Interviewer: How does a nanobody grip a mostly helical surface where small alanines and an exposed phenylalanine lie among charged side chains? That is the problem posed by this DNA-binding protein from Streptomycetaceae.

The target is: MTAKATRKAAIPTQAAPPSIESLERLTPERVVELGLTTHTASTLKKKAQRHQIHHHREGGVPTGRIYFTREDCAKNTAAEAFGPVALSA

The starting nanobody is: QVKLEESGGGLVQAGRSLRLSCAASEHLSSNYALGWFRQAPGKERESVAVILWRGGITSYADSVKGRFTISRDNAKKTLYLQMNSLKPEDTAVYYCAAARTSSRGNASWGQGTQVTVSS

This is the structural model for those sequences.
Amino acid sequence: MTAKATRKAAIPTQAAPPSIESLERLTPERVVELGLTTHTASTLKKKAQRHQIHHHREGGVPTGRIYFTREDCAKNTAAEAFGPVALSA
Amino acid sequence: QVKLEESGGGLVQAGRSLRLSCAASEHLSSNYALGWFRQAPGKERESVAVILWRGGITSYADSVKGRFTISRDNAKKTLYLQMNSLKPEDTAVYYCAAARTSSRGNASWGQGTQVTVSS
């Protein structure tokens, strides 16, 4: 394991364009399968429909299917973990 | 209750780099979210970077994307923030924080480390 951060390649996220994983569109079921939430797929859908969590819609239209990026999942879990004070900035 | 201690802050010229470290008092399991936050004078605290328990899932503030990298070393119980291409706007007190995802906002916070970027 090269933990040395060649200043460009030490952890894959450094200075790189968005990874393919960061662009992946995850269904609520896939988010649960990957362990990226503590919620059920049904709960994720309901929270997204109510605009209570970060999510995306296919085609960017209100009737599009709900999907999540890994960044959405990180933001949602961070909000639940750290609470409003930590994220209000 | 985990205790967190930041280090690595200081005065640095714009364009240079710093690496912040946050040592945890105990091993942090996969059910923790870890993050770096900052507060500049006269501004509210803001999230800078977060890393979740699976190790590969991160989120960054737009103002630091491409310049900052969050990482962790579980063996050393340490969270890092690599800050490259620093700008005067990055001047702030930087805090590390850890919370169990089940704790719903009951986070542990470090005392902060000052980063000052001179032009």

Designer: It has to cover the nonpolar patch while accommodating the charges around it. The structures and outcomes we discuss are a model's predictions, plausible but untested by experiment. Numbering runs sequentially along each chain, without an antibody scheme. Every change is in the binder, and each candidate is compared with the template, the best design so far.

Interviewer: Take Thr101Leu in CDR3, where threonine rests against target Thr77.

Designer: Predicted affinity holds steady, so the template stays. Leucine only grazes target Thr38, Thr77 and Ala81, so its extra bulk seems to find little to cover.

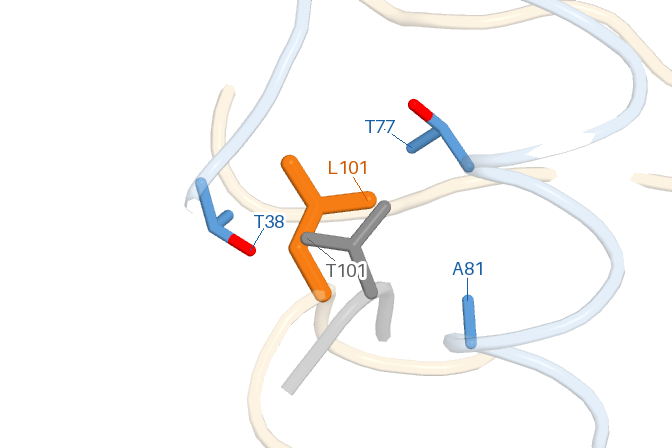
Thr101Leu beside target Thr38, Thr77 and Ala81, with the old side chain gray, the new one orange and target residues blue. Each close-up shows one of several predicted models, with close polar atoms joined by dashes; the discussion ignores those that don't recur across predictions.

Interviewer: What about Val50Pro and Ser59Tyr in CDR2, with Arg104Trp and Gly105Asp in CDR3?

Designer: Val50 contacts target Ala78 and Phe82, Ser59 meets Ala74, Arg104 brushes Glu80 and Ala81, and Gly105 forms a backbone hydrogen bond with Ala81. Predicted binding is weaker, with no reliable placement on the target. Proline may disturb its strand, or aspartate may repel target Glu80.

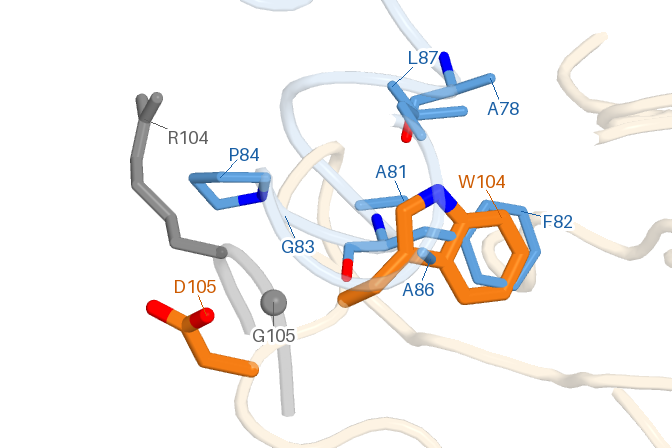
Arg104Trp and Gly105Asp near target Ala81, Phe82 and Gly83.

Interviewer: And Ile57Met, Arg100Trp, Ser103Ile and Ala107Gly?

Designer: Ile57, in CDR2, lies against target Leu36, Cys73 and Ala74. In CDR3, Arg100 and Ser103 skim Ala81, while Ala107 meets Phe82. The candidate underperforms in silico, and its position is uncertain. Losing the methyl beside target Phe82 could matter, though the changes cannot be separated.

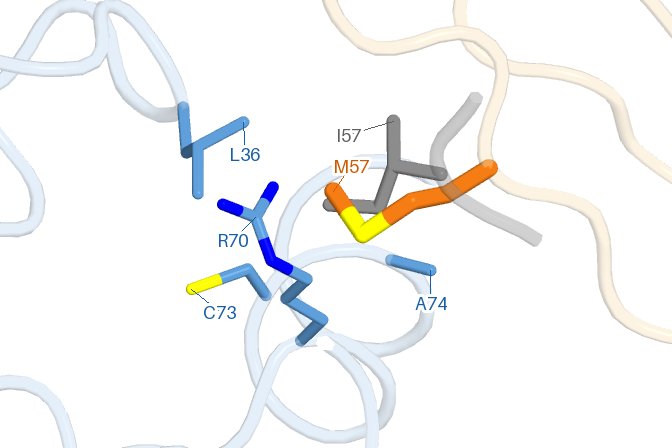
Ile57Met with target Leu36, Arg70, Cys73 and Ala74.

Interviewer: Arg100 only just reaches target Ala81. What does Arg100Ile do?

Designer: Predicted binding is about the same. Isoleucine makes the same faint contact, suggesting this position contributes little.

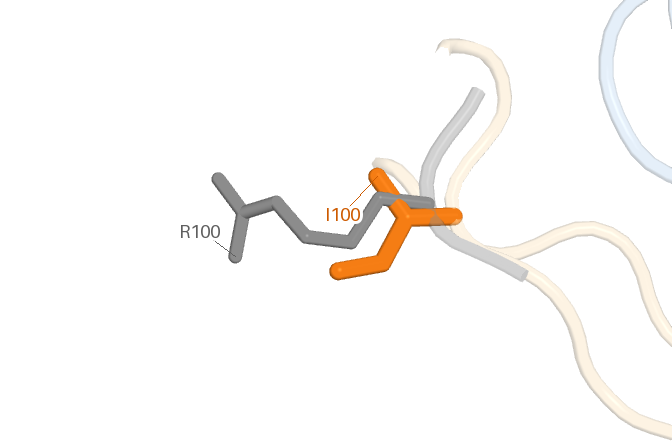
Arg100Ile, with no target residue close enough to draw.

Interviewer: How about Ser59Thr, where serine sits against target Ala74?

Designer: It performs much like the template in silico. Threonine keeps that contact and reaches target Lys75 too, apparently to little effect.

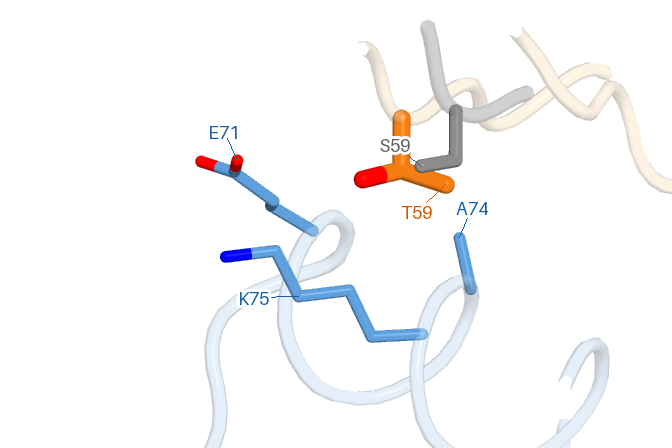
Ser59Thr with target Glu71, Ala74 and Lys75.

Interviewer: Leu52 in CDR2 leans on target Thr77. What follows from Leu52Asn?

Designer: Predicted affinity falls, and the model finds no convincing pose. Asparagine is similar in size but polar, so the likely cost is lost hydrophobic contact with the helix.

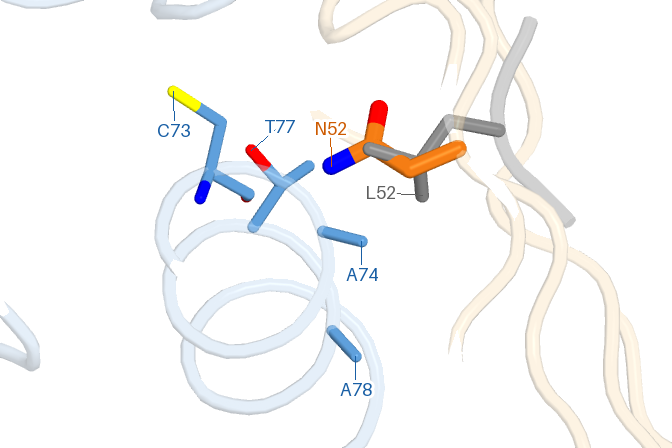
Leu52Asn with target Cys73, Ala74, Thr77 and Ala78.

Interviewer: Consider Gly35Arg, Arg54Tyr, Ala97Gly and Arg100Lys.

Designer: Binder Gly35, in CDR1, grazes target Phe82, and Ala97, in CDR3, presses against it. Arg54, in CDR2, brushes target Leu34 and Gly35, while Arg100 skims Ala81. This is a poorer predicted binder, without a dependable pose. Arginine may crowd the space around target Phe82 while glycine removes a contact there.

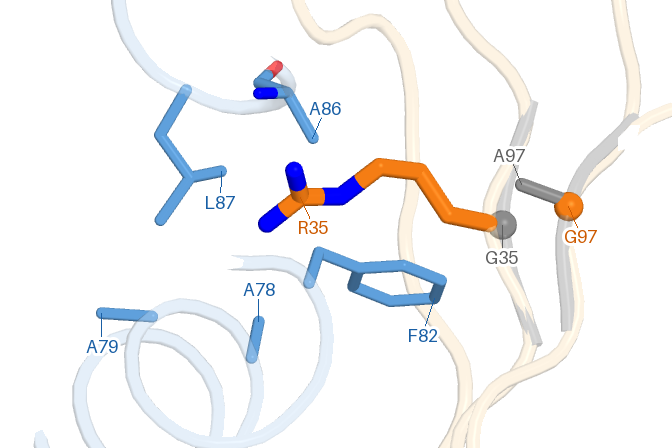
Gly35Arg and Ala97Gly near target Ala78, Ala79 and Phe82.

Interviewer: And Gly35Leu with Gly105Ile? These glycines lightly touch target Phe82 and hydrogen-bond to Ala81, respectively.

Designer: Predicted binding weakens, and the arrangement is unresolved. Either glycine may occupy a space too tight for a branched side chain.

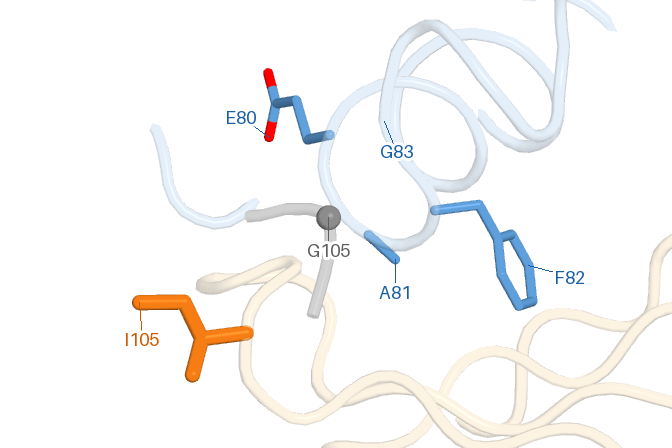
Gly105Ile with target Glu80, Ala81, Phe82 and Gly83.

Interviewer: What of Leu34Ile in CDR1 and Thr58Ala in CDR2, which have only glancing contact with target Phe82 and Ala74?

Designer: Predicted affinity is essentially unchanged. Both contacts stay faint, and binder Ile57 loses its contact with target Ala74. These positions seem peripheral.

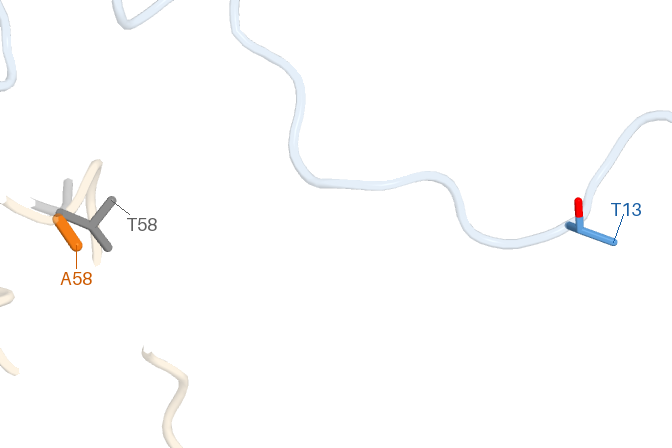
Thr58Ala with target Thr13.

Interviewer: Suppose Ser59Ala accompanies Ala99Met in CDR3.

Designer: Ser59 meets target Ala74, and Ala99 nestles against Ala81 and Phe82. The pair underperforms in silico, leaving no trustworthy pose. Methionine may be too long for that space, though the lost hydroxyl could also count.

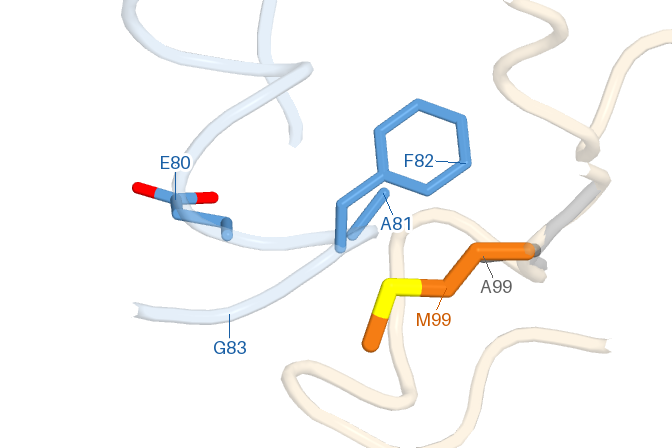
Ala99Met with target Glu80, Ala81, Phe82 and Gly83.

Interviewer: How do Ala33Ile in CDR1 and Ser102Thr in CDR3 fare?

Designer: Ala33 contacts target Phe82, while Ser102 has no consistent partner. Predicted affinity rises, and this becomes the template. Ile33 spans target Thr77, Ala78 and Phe82, and Thr102 grazes Thr38. Binder Ser59 now contacts and hydrogen-bonds to target Glu71, while Ile57 leaves Ala74. Fuller coverage of the helix by isoleucine is a plausible reason, but neither change appears alone.

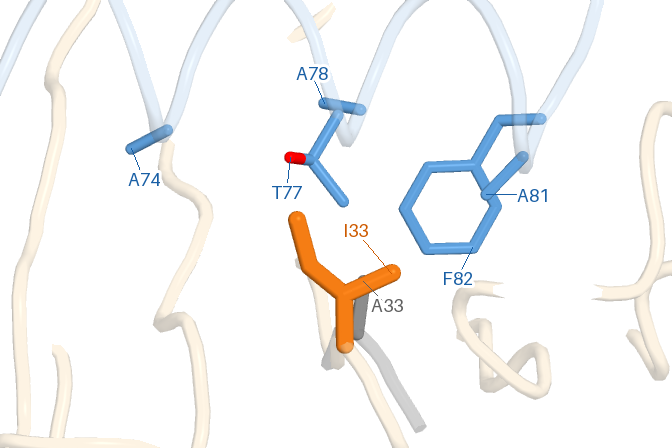
Ala33Ile with target Thr77, Ala78, Ala81 and Phe82.

Interviewer: From there, what about Ser59Thr, Ala99Phe, Thr101Asp and Ala107Phe?

Designer: Ser59 has its bond to target Glu71, Thr101 rests on Thr77, and both alanines touch Phe82. Predicted affinity falls sharply, and no credible pose emerges. The new rings probably crowd target Phe82, and aspartate may be costly to bury.

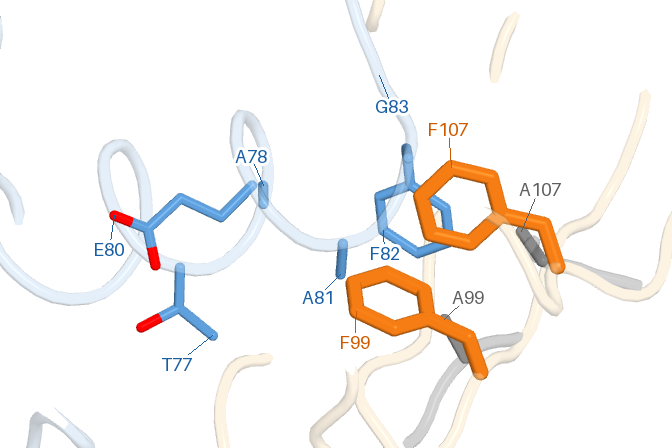
Ala107Phe and Ala99Phe near target Glu80, Ala81 and Phe82.

Interviewer: And Leu34Phe, Thr58Ser, Ser103Asn and Gly105Ala?

Designer: The old contacts are all light: binder Leu34 with target Phe82, Thr58 with Glu71 and Ala74, Ser103 with Ala81, and Gly105 with Glu80 and Ala81. The result is a poorer predicted binder that the model cannot place reliably. Gly105 may allow a backbone shape that other residues resist, which would fit its earlier replacements, though none is isolated.

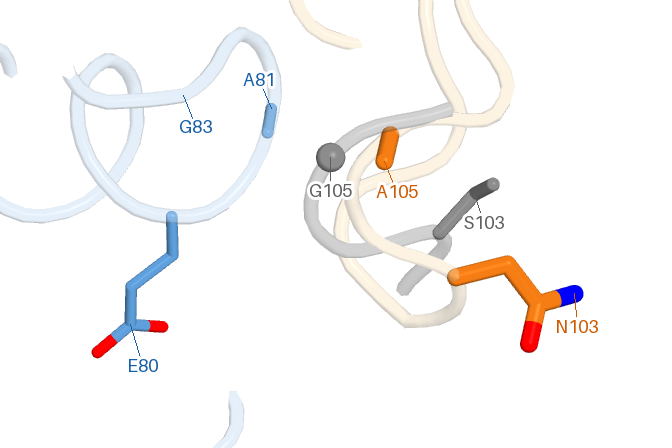
Gly105Ala and Ser103Asn with target Glu80, Ala81 and Gly83.

Interviewer: What happens with Arg54Val and Arg104Gly?

Designer: In this template Arg54 lies against target Gly35. Arg104 hydrogen-bonds to target Thr38 and rests on Glu80, forming a salt bridge. Predicted binding stays level, so the template stands. The pose shifts, with Val54 meeting target Leu36 and Gly104 just brushing Glu80 and Ala81. A gain and a loss might be cancelling.

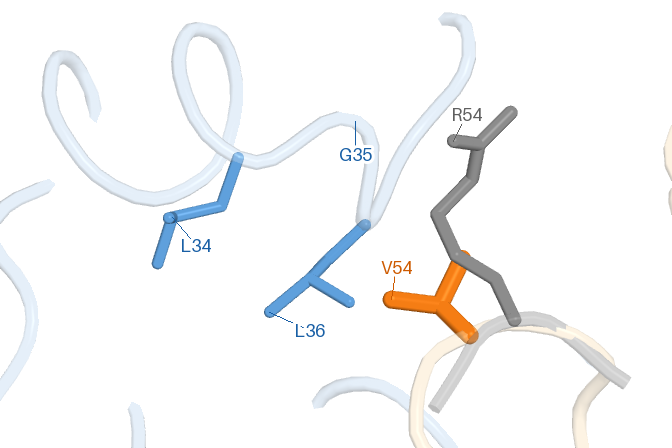
Arg54Val with target Leu34, Gly35 and Leu36.

Interviewer: Take Ala99Pro with Arg100Gly. The alanine touches target Phe82, and the arginine has no lasting contact.

Designer: Predicted binding is far weaker, with the pose in doubt. Proline restricts the backbone while glycine loosens it, so together they may reshape the base of CDR3.

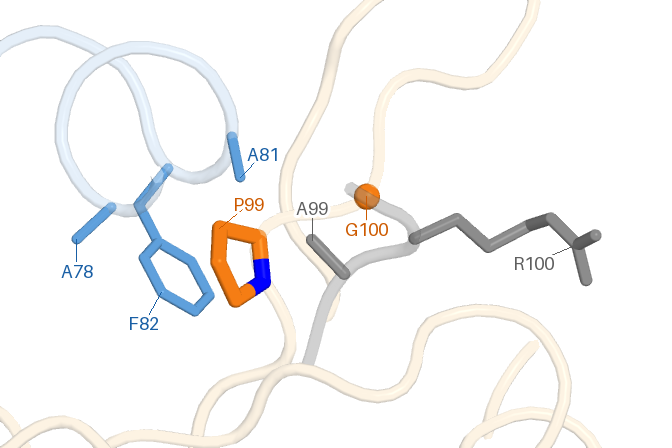
Ala99Pro and Arg100Gly with target Ala78, Ala81 and Phe82.

Interviewer: How about Ile33Thr, Ile57Leu, Ser59Thr and Ser103Asn?

Designer: Ile33 covers target Thr77, Ala78 and Phe82, and Ile57 contacts Leu36 and Arg70. Ser59 bonds to target Glu71, while Ser103 skims Ala81. The candidate underperforms in silico and has no settled pose. Smaller, more polar threonine may cover the helix less well at position 33, but the other changes could contribute.

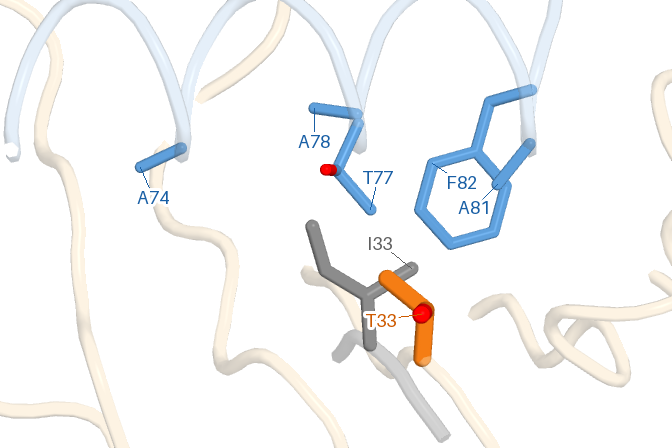
Ile33Thr with target Thr77, Ala78, Ala81 and Phe82.

Interviewer: And Arg54Val alone, replacing the arginine against target Gly35?

Designer: It outperforms the template in silico and takes its place. Valine has no consistent target contact here, so the contacts leave the gain unexplained. The comparison does suggest that Arg104Gly offset this benefit earlier, perhaps by giving up the bonds to target Thr38 and Glu80.

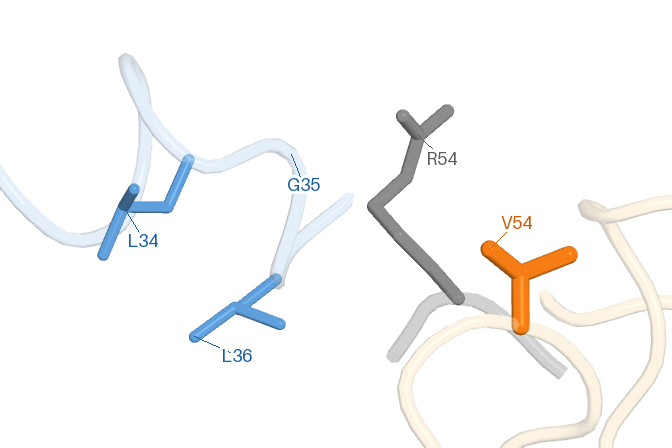
Arg54Val beside target Leu34, Gly35 and Leu36.

Interviewer: What about Leu34Met, Trp53Leu, Ile57Pro and Ala107Ser?

Designer: Binder Leu34 grazes target Phe82, and Ala107 rests against it. Trp53, in CDR2, now has no steady partner, and Ile57 contacts target Leu36 and Arg70. Predicted affinity rises greatly, making this the template. Each replacement keeps much the same contacts. Binder Leu52 gains target Leu36, while Ser59 lets go of Glu71. Proline may stiffen CDR2 in a useful shape, but no single change can take the credit.

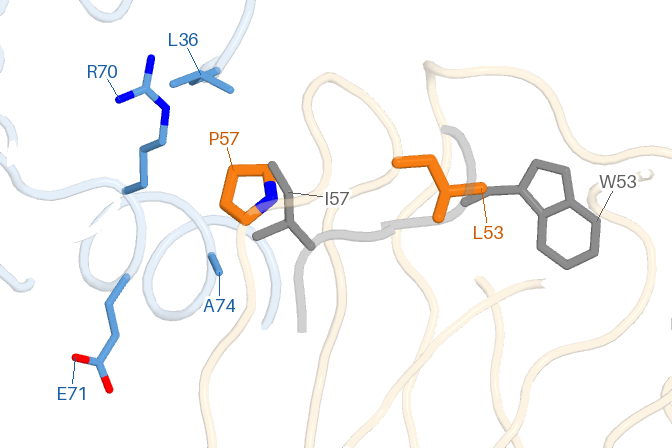
Ile57Pro and Trp53Leu near target Leu36, Arg70, Glu71 and Ala74.

Interviewer: Which design comes out best overall?

Designer: That one, a far better predicted binder than the start, with a confidently modelled interface. It carries Ala33Ile, Leu34Met, Trp53Leu, Arg54Val, Ile57Pro, Ser102Thr and Ala107Ser.

Its sequence is: QVKLEESGGGLVQAGRSLRLSCAASEHLSSNYIMGWFRQAPGKERESVAVILLVGGPTSYADSVKGRFTISRDNAKKTLYLQMNSLKPEDTAVYYCAAARTTSRGNSSWGQGTQVTVSS

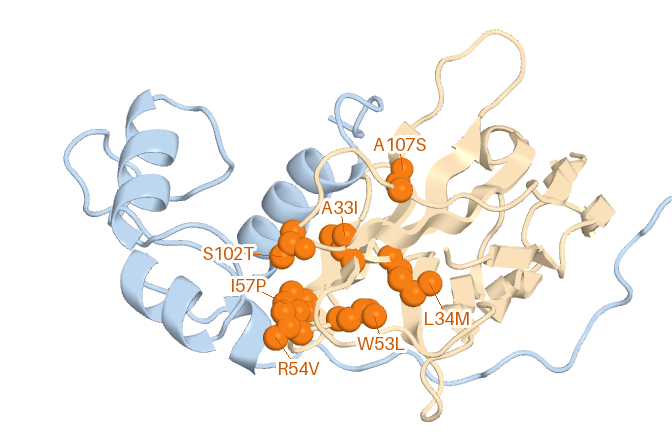
The whole final complex, with the target pale blue, the binder pale orange and side chains that differ from the start as orange spheres.

Interviewer: So what does this target want from a binder?

Designer: The predictions favor a close-fitting pocket for target Phe82, lined by binder Ile33 and framework Phe37 with small side chains at 97, 99 and 107. Binder Ile33, Val50, Leu52 and Thr101 offer nonpolar surface to the helix bearing target Ala74, Thr77 and Ala78. Compact hydrophobic residues, binder Leu52, Val54 and Pro57, gather around target Leu36.

At the edges, the predictions favor keeping framework Lys65 in its salt bridge with target Glu71, Arg104 beside target Glu80, and Gly105 in its backbone bond to target Ala81. The clearest thing to avoid is polar asparagine at binder position 52. Bulk at binder positions 35, 99 and 107, proline at 99 and any side chain at 105 also look unfavorable, though that evidence comes only from combined changes.